# Designing a minibinder against a WXG100 protein

The target is a WXG100 family type VII secretion target protein from Amycolatopsis vancoresmycina, possibly a single domain of it. The site is a mostly helical surface, and the binder is a 63-residue miniprotein with two helices.

Target sequence: SWLMEHVGPLKDALNGLTGNADEIAAQSETWANVAKELGSVSSDLTDAVKADLQSWSGPASDAYRQRGQDVATTLQAAQKGCEGASSGVKTAGEVVAAVRTLVRDIISELVGHLISWA

Starting binder: SPELEIVSRGKDYVQSALDSIEKLASSGDDGEALKSIIKEVKEKVDAAFDELKEIVEEEEEEE

A model of the two together, with the target as the first chain:
């Protein structure tokens, strides 16, 4: 019957979708973790600069404030870029997951019909 | 000098943190985009601290 001839190829297709979805989810998580760490470093540097400048004045202290802020801003920009990439990858993964669910439902319905006719 | 030590500690912290972040970026996938972003960040950080060190050294020479 048609179902018996197509069960193998359908299972292979489902397994392919499962693998891709897991890889997409892991990739999204990596970008998110990197974003989180970049934000943490930016915050820690900002706090350290404020603490260091409590008793330090003059042209060197002004440069420290400015360069510290430049570094913190760079880290925040990288953080936001990584957050955006993570969100974009996650959205792509959701589409793959929806297709996988559809394929699984089709297989389950077809197997159910085969059993009913046996 | 105490000012150079402050700058050096800040530089060492951020460089060490970025090295750890670079390892995290490499362990989760092999995406070149993420590695390139971290490399560019490291370059900008290095440049900023190099300029800062020069400014502090110049101020100390005037004293």
């Amino acid at each position: 019957s048609w179902l018996m001839e197509h069960v193998g190829p359908l299972k292979d297709a489902l397994n392919g979708l499962t693998g891709n979805a897991d890889e997409i989810a892991a990739q999204s998580e990596t970008w998110a973790n990197v974003a989180k760490e970049l934000g943490s470093v930016s915050s820690d540097l900002t706090d350290a600069v404020k603490a260091d400048l409590q008793s330090w004045s003059g042209p060197a202290s002004d440069a420290y404030r400015q360069r510290g802020q430049d570094v913190a801003t760079t880290l925040q920009a990288a953080q936001k870029g990584c957050e955006g990439a993570s969100s974009g990858v996650k959205t792509a993964g959701e589409v793959v997951a929806a297709v996988r669910t559809l394929v699984r439902d089709i297989i389950s319905e077809l197997v159910g019909h085969l059993i009913s006719w046996a | 000098s105490p000012e150079l030590e402050i700058v050096s500690r800040g530089k060492d912290y951020v460089q060490s943190a970025l090295d750890s972040i670079e390892k995290l970026a490499s362990s989760g996938d092999d995406g070149e985009a993420l590695k390139s972003i971290i490399k560019e960040v490291k370059e900008k950080v290095d440049a900023a601290f190099d300029e800062l060190k020069e400014i502090v050294e110049e101020e100390e020479e005037e004293e």

The site runs from target Q27 to C82 and includes W56 in a loop. All structures and outcomes here are model predictions, with no experimental test behind them. Each variant is made from the incumbent, the best design so far, and compared with it.

## The rim of the site and target W31

What consequence does R9Q/A25R have for binding to the target?

Result: Binding is predicted to become weaker. In the incumbent, binder R9 on helix 1 only grazes target D52, and A25 in the connecting loop brushes target T30 and V34. The variant has no reliable pose, and these faint contacts do not reveal which mutation is responsible.

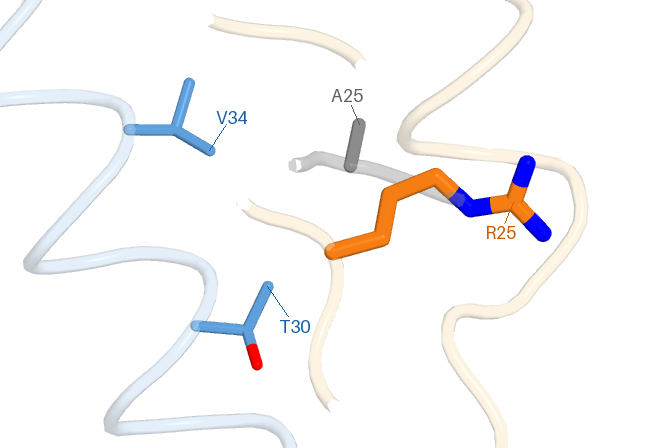
A25R beside target T30 and V34, with the old side chain gray, the new one orange and target residues blue. Here and below, any dashes link polar atoms that lie close in one sampled model; some don't hold up in repeat predictions, and the text doesn't count them.

How does binding shift, if at all, with I37V?

Result: Predicted binding hardly shifts, and the incumbent stays. On helix 2, valine rests against target W31 as isoleucine does, although binder V41 loses contact with target T74. A slightly smaller branched side chain seems adequate here.

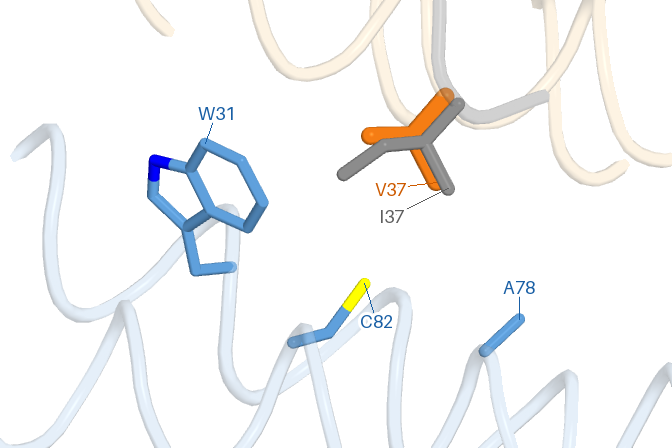
I37V with target W31, A78 and C82.

What would you predict for target engagement with D29W/E59Q?

Result: Probably weaker engagement. Binder D29, early in helix 2, has no lasting contact, while E59, at the far end, touches target A60 and hydrogen-bonds to its backbone. The variant cannot be placed with confidence. Losing the carboxylate may matter, but the mutations are not separated.

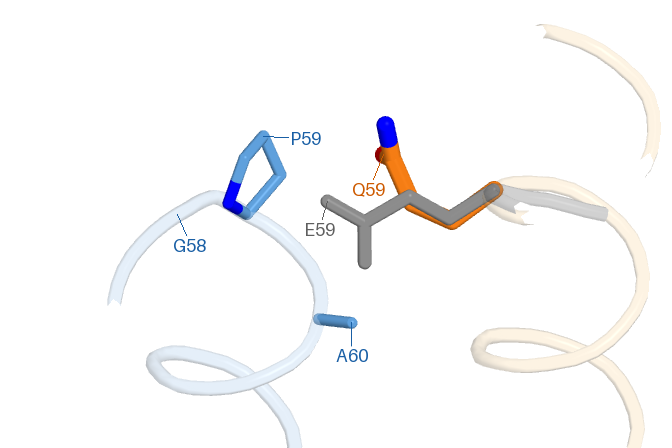
E59Q with target G58, P59 and A60.

What consequence does A33Q have for binding?

Result: Binding is predicted to become much weaker, with no dependable pose. Binder A33 on helix 2 lies against target W31. Its methyl group probably allows a close approach to the ring that the longer, polar glutamine obstructs.

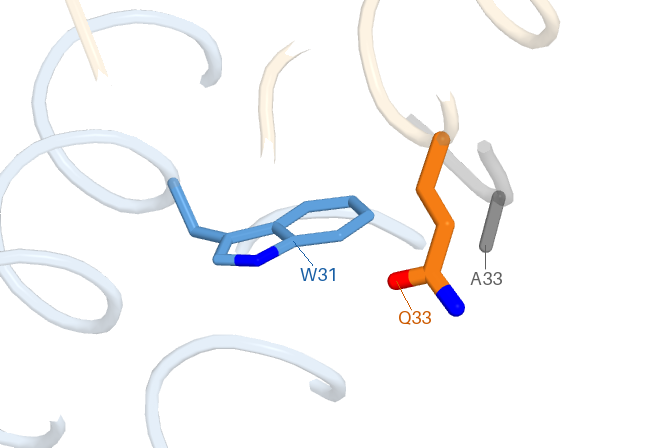
A33Q next to target W31.

## Helix 1 and the start of helix 2

Can you tell how binding shifts, if at all, with Y13S?

Result: Predicted binding shifts sharply downward, and the pose becomes uncertain. Binder Y13, midway along helix 1, leans on target D44 and hydrogen-bonds to it. Serine retains a hydroxyl but is probably too short to cover this surface.

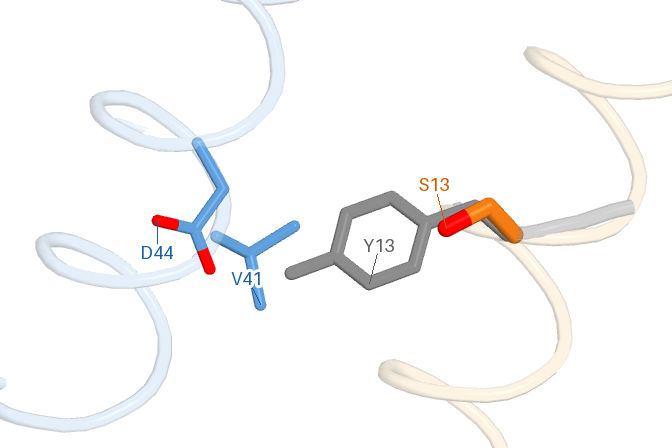
Y13S with target V41 and D44.

What would you predict for engagement with I6R?

Result: Probably much weaker engagement. Binder I6 on helix 1 nestles among target D52, W56 and Y64, whereas the arginine variant finds no convincing pose. Despite the nearby aspartate, this largely aromatic patch appears to prefer a hydrophobic partner to a charged one.

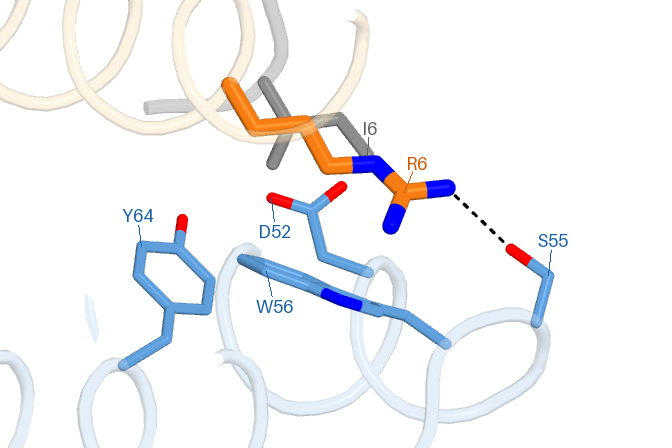
I6R with target D52, S55, W56 and Y64.

What does D30V do to binding?

Result: Binding is predicted to become stronger, and the variant becomes the incumbent. Binder D30, near the start of helix 2, makes no consistent contact, but valine reaches target T30. Binder I38 loses contact with target L38. Removing a charge and adding packing at this edge plausibly outweighs that loss.

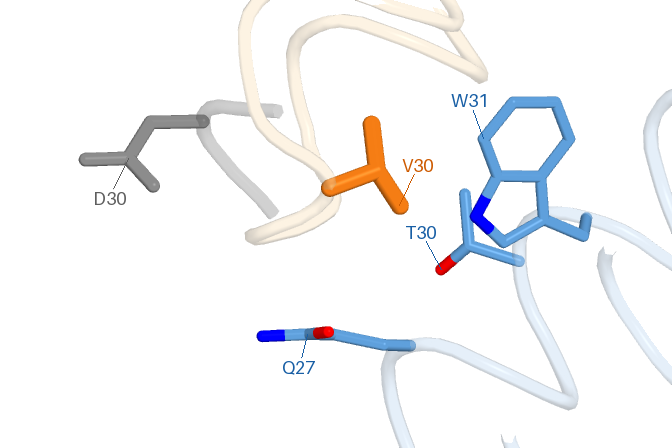
D30V with target Q27, T30 and W31, the old binder laid onto the new pose.

How does binding shift, if at all, with E3H?

Result: It shifts upward in the prediction, so H3 is carried forward. Binder E3, at the start of helix 1, simply lies against target W56. Histidine keeps that contact and adds a hydrogen bond. A ring that can both pack and bond seems well suited to this tryptophan.

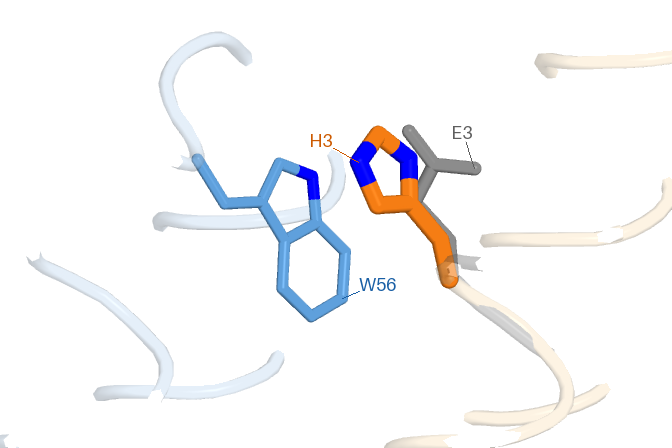
E3H beside target W56.

What is your prediction for engagement with I6F/Y13M?

Result: Probably stronger engagement, and both mutations enter the incumbent. Binder F6 keeps isoleucine's contacts with target D52, W56 and Y64. M13 gives up tyrosine's hydrogen bond but touches target L45 as well as D44. Binder V7 also gains target Y64, and V14 gains target V71. Broader hydrophobic packing may explain the gain, though neither mutation can be credited alone.

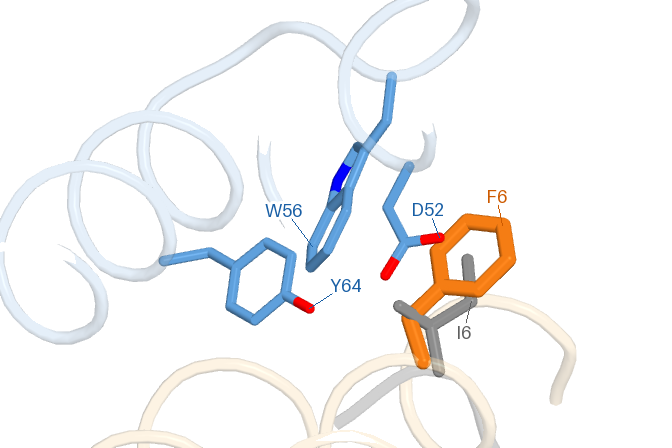
I6F with target D52, W56 and Y64.

## Helix 2 and the middle of the site

What consequence does V56I have for binding?

Result: Binding is expected to become weaker. Both valine and isoleucine at this late position in binder helix 2 touch target W56. The extra carbon may crowd the fit, but the contacts do not explain the decline.

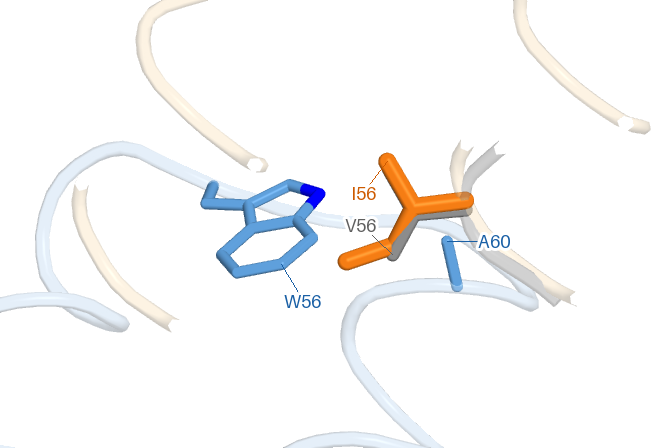
V56I with target W56 and A60.

Which way does binding shift, if at all, with M13F/L52V?

Result: Predicted binding shifts upward, making this the incumbent. Binder F13 adds target V41 to methionine's contacts with D44 and L45. On helix 2, V52 keeps leucine's contacts with target Y64 and R67 but releases A63.

Elsewhere, binder V7, A48 and F49 gain target W56, R67 and L45, respectively, while binder F6, V14 and L34 lose target Y64, V71 and W31. A larger side chain on one helix and a smaller one on the other may let the binder settle better, but their contributions remain entangled.

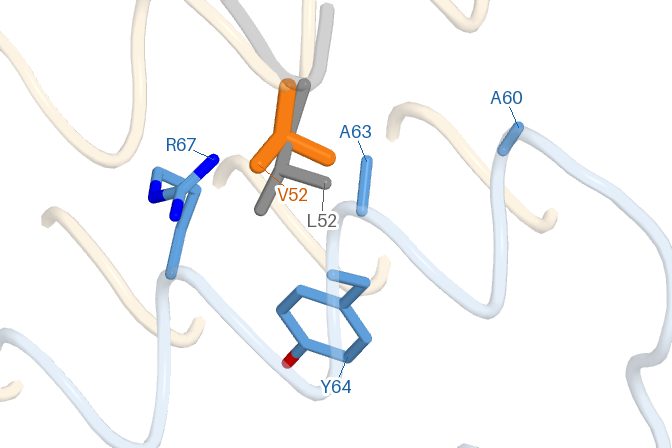
L52V with target A60, A63, Y64 and R67.

What would you expect of engagement with V41W/E59L?

Result: Probably much weaker engagement, with no trustworthy pose. Binder V41, midway along helix 2, sits against target T74, where tryptophan may be too bulky. Leucine also lacks the group with which binder E59 bonds to the target A60 backbone. Either mutation could be responsible.

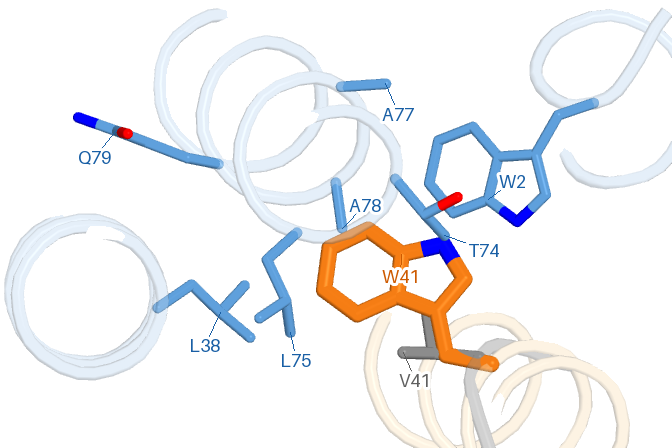
V41W near target L38, T74, L75 and A78, the variant laid onto the earlier design's pose.

What consequence does F13T/E59M have for binding?

Result: Binding is predicted to become much weaker. Binder T13 holds none of phenylalanine's contacts with target V41, D44 and L45. M59 trades the backbone hydrogen bond for packing against target P59 and A60, and binder L34 regains target W31. The earlier Y13S result suggests that shortening position 13 is costly, though E59M may contribute.

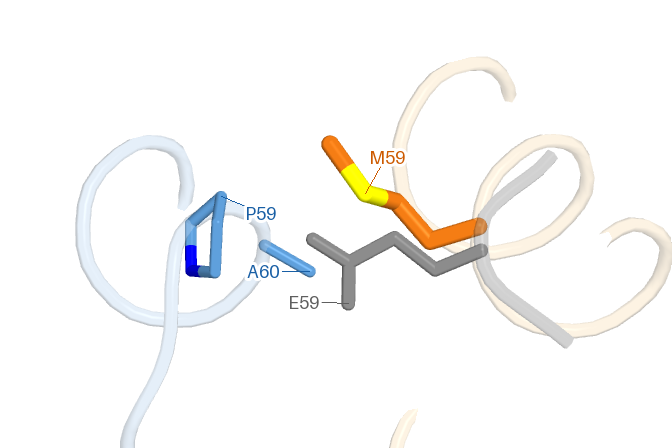
E59M with target P59 and A60.

How does binding shift, if at all, with E59D?

Result: It barely shifts in the model, so E59 is kept. The shorter aspartate touches target A60 without hydrogen-bonding to its backbone, while binder F6 gains a backbone hydrogen bond with target Y64. The bond to A60 therefore looks dispensable, at least when the acidic charge remains.

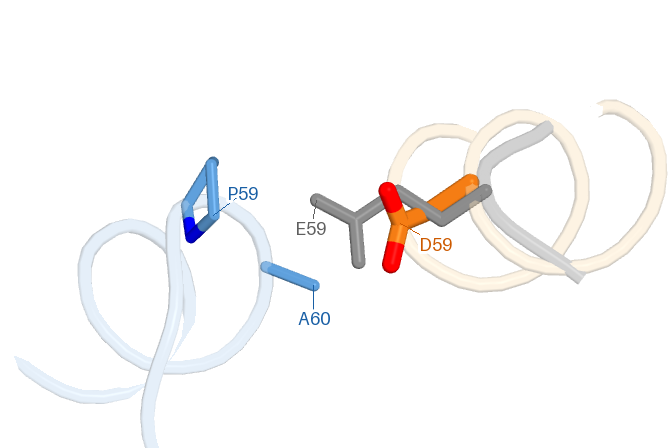
E59D with target P59 and A60.

What would you predict for engagement with V52Q?

Result: Probably weaker engagement. Binder V52 rests on target Y64 and R67. Glutamine instead packs against target A63 and Y64 and makes backbone hydrogen bonds with A60 and Y64. Binder L24, D29 and V30 gain contacts at the other end, but binder V41 loses target T74 and F49 loses target Y64. New polar bonds apparently do not repay the disturbed hydrophobic packing.

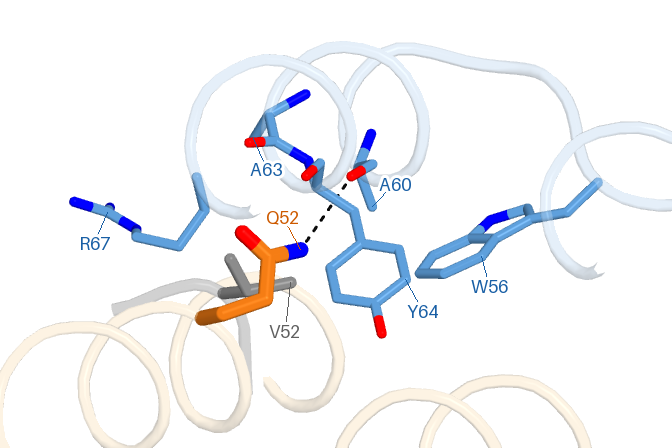
V52Q with target W56, A60, A63, Y64 and R67.

## Around target W31 and W56

What does A17L/V30K do to binding?

Result: Binding is predicted to become much weaker, and no pose is convincing. Binder A17 on helix 1 lies against target V41, and V30 now sits against target Q27 and W31. Leucine may overfill a tight space, or lysine may bring an unwelcome charge; the pair cannot distinguish these explanations.

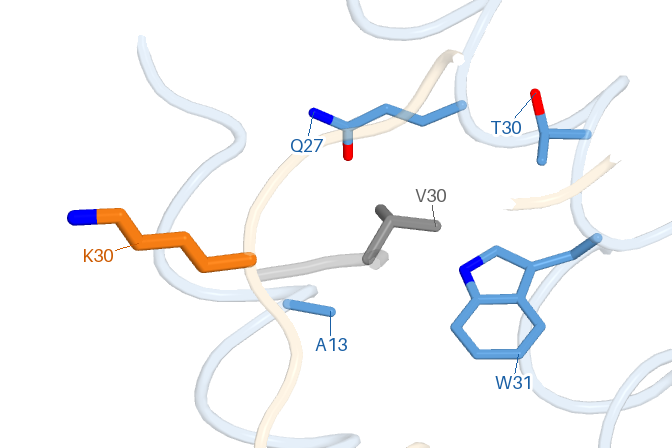
V30K near target Q27, T30 and W31, the variant laid onto the earlier design's pose.

Can you tell how binding shifts, if at all, with F6W/S36V?

Result: Predicted binding stays about level, and neither mutation is kept. Binder W6 meets target D52 and W56 just as phenylalanine does, and position 36 on helix 2 has no lasting contact before or after. Binder L24 gains target E37, without evident benefit.

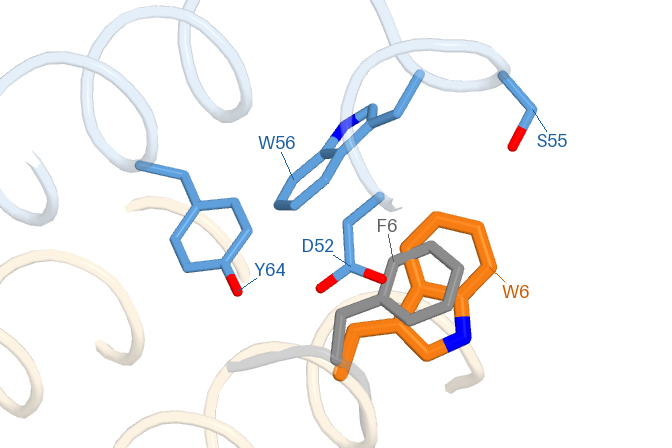
F6W with target D52, S55, W56 and Y64.

What is your prediction for engagement with F6Y?

Result: Probably little change in engagement, so F6 stays. Tyrosine keeps the contacts with target D52 and W56, and its hydroxyl gains no hydrogen bond to the target. This patch seems to accept different aromatic rings about equally.

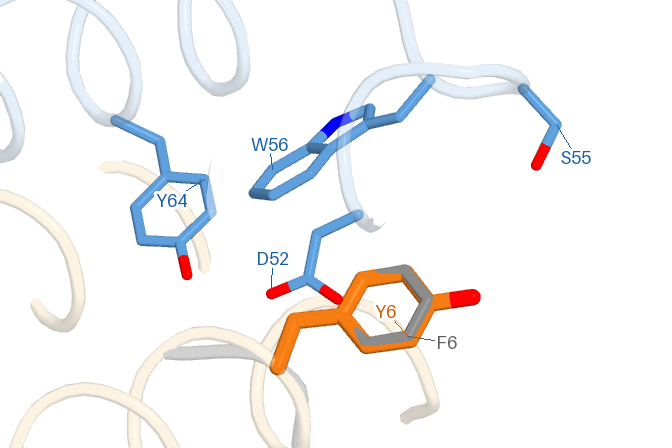
F6Y with target D52, S55, W56 and Y64.

What consequence does D29W/V30Q have for binding?

Result: Predicted binding is essentially unchanged, and the incumbent stands. Binder W29 reaches target Q27, W31 and V89, where aspartate has no stable partner. Q30 keeps valine's contacts with target Q27 and W31 and bonds to the Q27 backbone. Binder F6 also gains a backbone hydrogen bond with target Y64. These added contacts do not explain the level outcome; the mutations may offset each other.

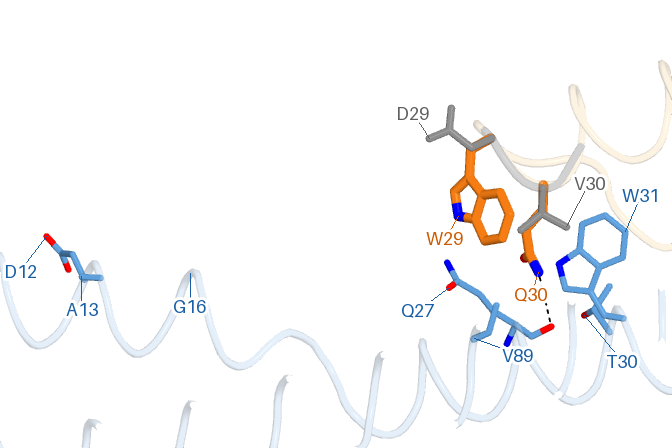
D29W/V30Q with nearby target residues including Q27, T30, W31 and V89.

## The whole interface

The best design is the incumbent established by M13F/L52V, which differs from the start by E3H/I6F/Y13F/D30V/L52V. It is predicted to bind far better than the starting binder, with a confidently modelled interface.

Final binder: SPHLEFVSRGKDFVQSALDSIEKLASSGDVGEALKSIIKEVKEKVDAAFDEVKEIVEEEEEEE

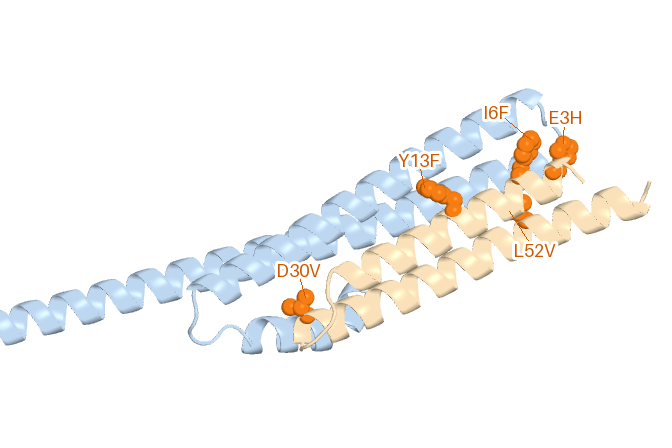
The whole final complex, with the target pale blue, the binder pale orange and side chains that differ from the start as orange spheres.

The predictions favor a mostly hydrophobic face spread across both binder helices. Around target W56, they favor histidine at binder position 3, an aromatic ring at 6 and valine over isoleucine at 56. Target V41, D44 and L45 suit a large hydrophobic side chain at binder position 13, supported by V14 and A17. Target Y64 and R67 suit a compact nonpolar residue at binder position 52, with F49 packing nearby and E51 forming a salt bridge to R67.

Beside target W31, the predictions favor alanine at binder position 33, isoleucine or valine at 37, and an uncharged residue such as valine at 30. An acid at 59 is the cautious choice, since neutral replacements appear only in paired variants, all predicted to be weaker.

The mutations to avoid are arginine at binder position 6, short polar residues at 13, and glutamine at 33 or 52. Extra bulk at 17 or 41 is suspect but never tested alone. Throughout, the predictions appear to reward a close fit more reliably than added contacts or hydrogen bonds.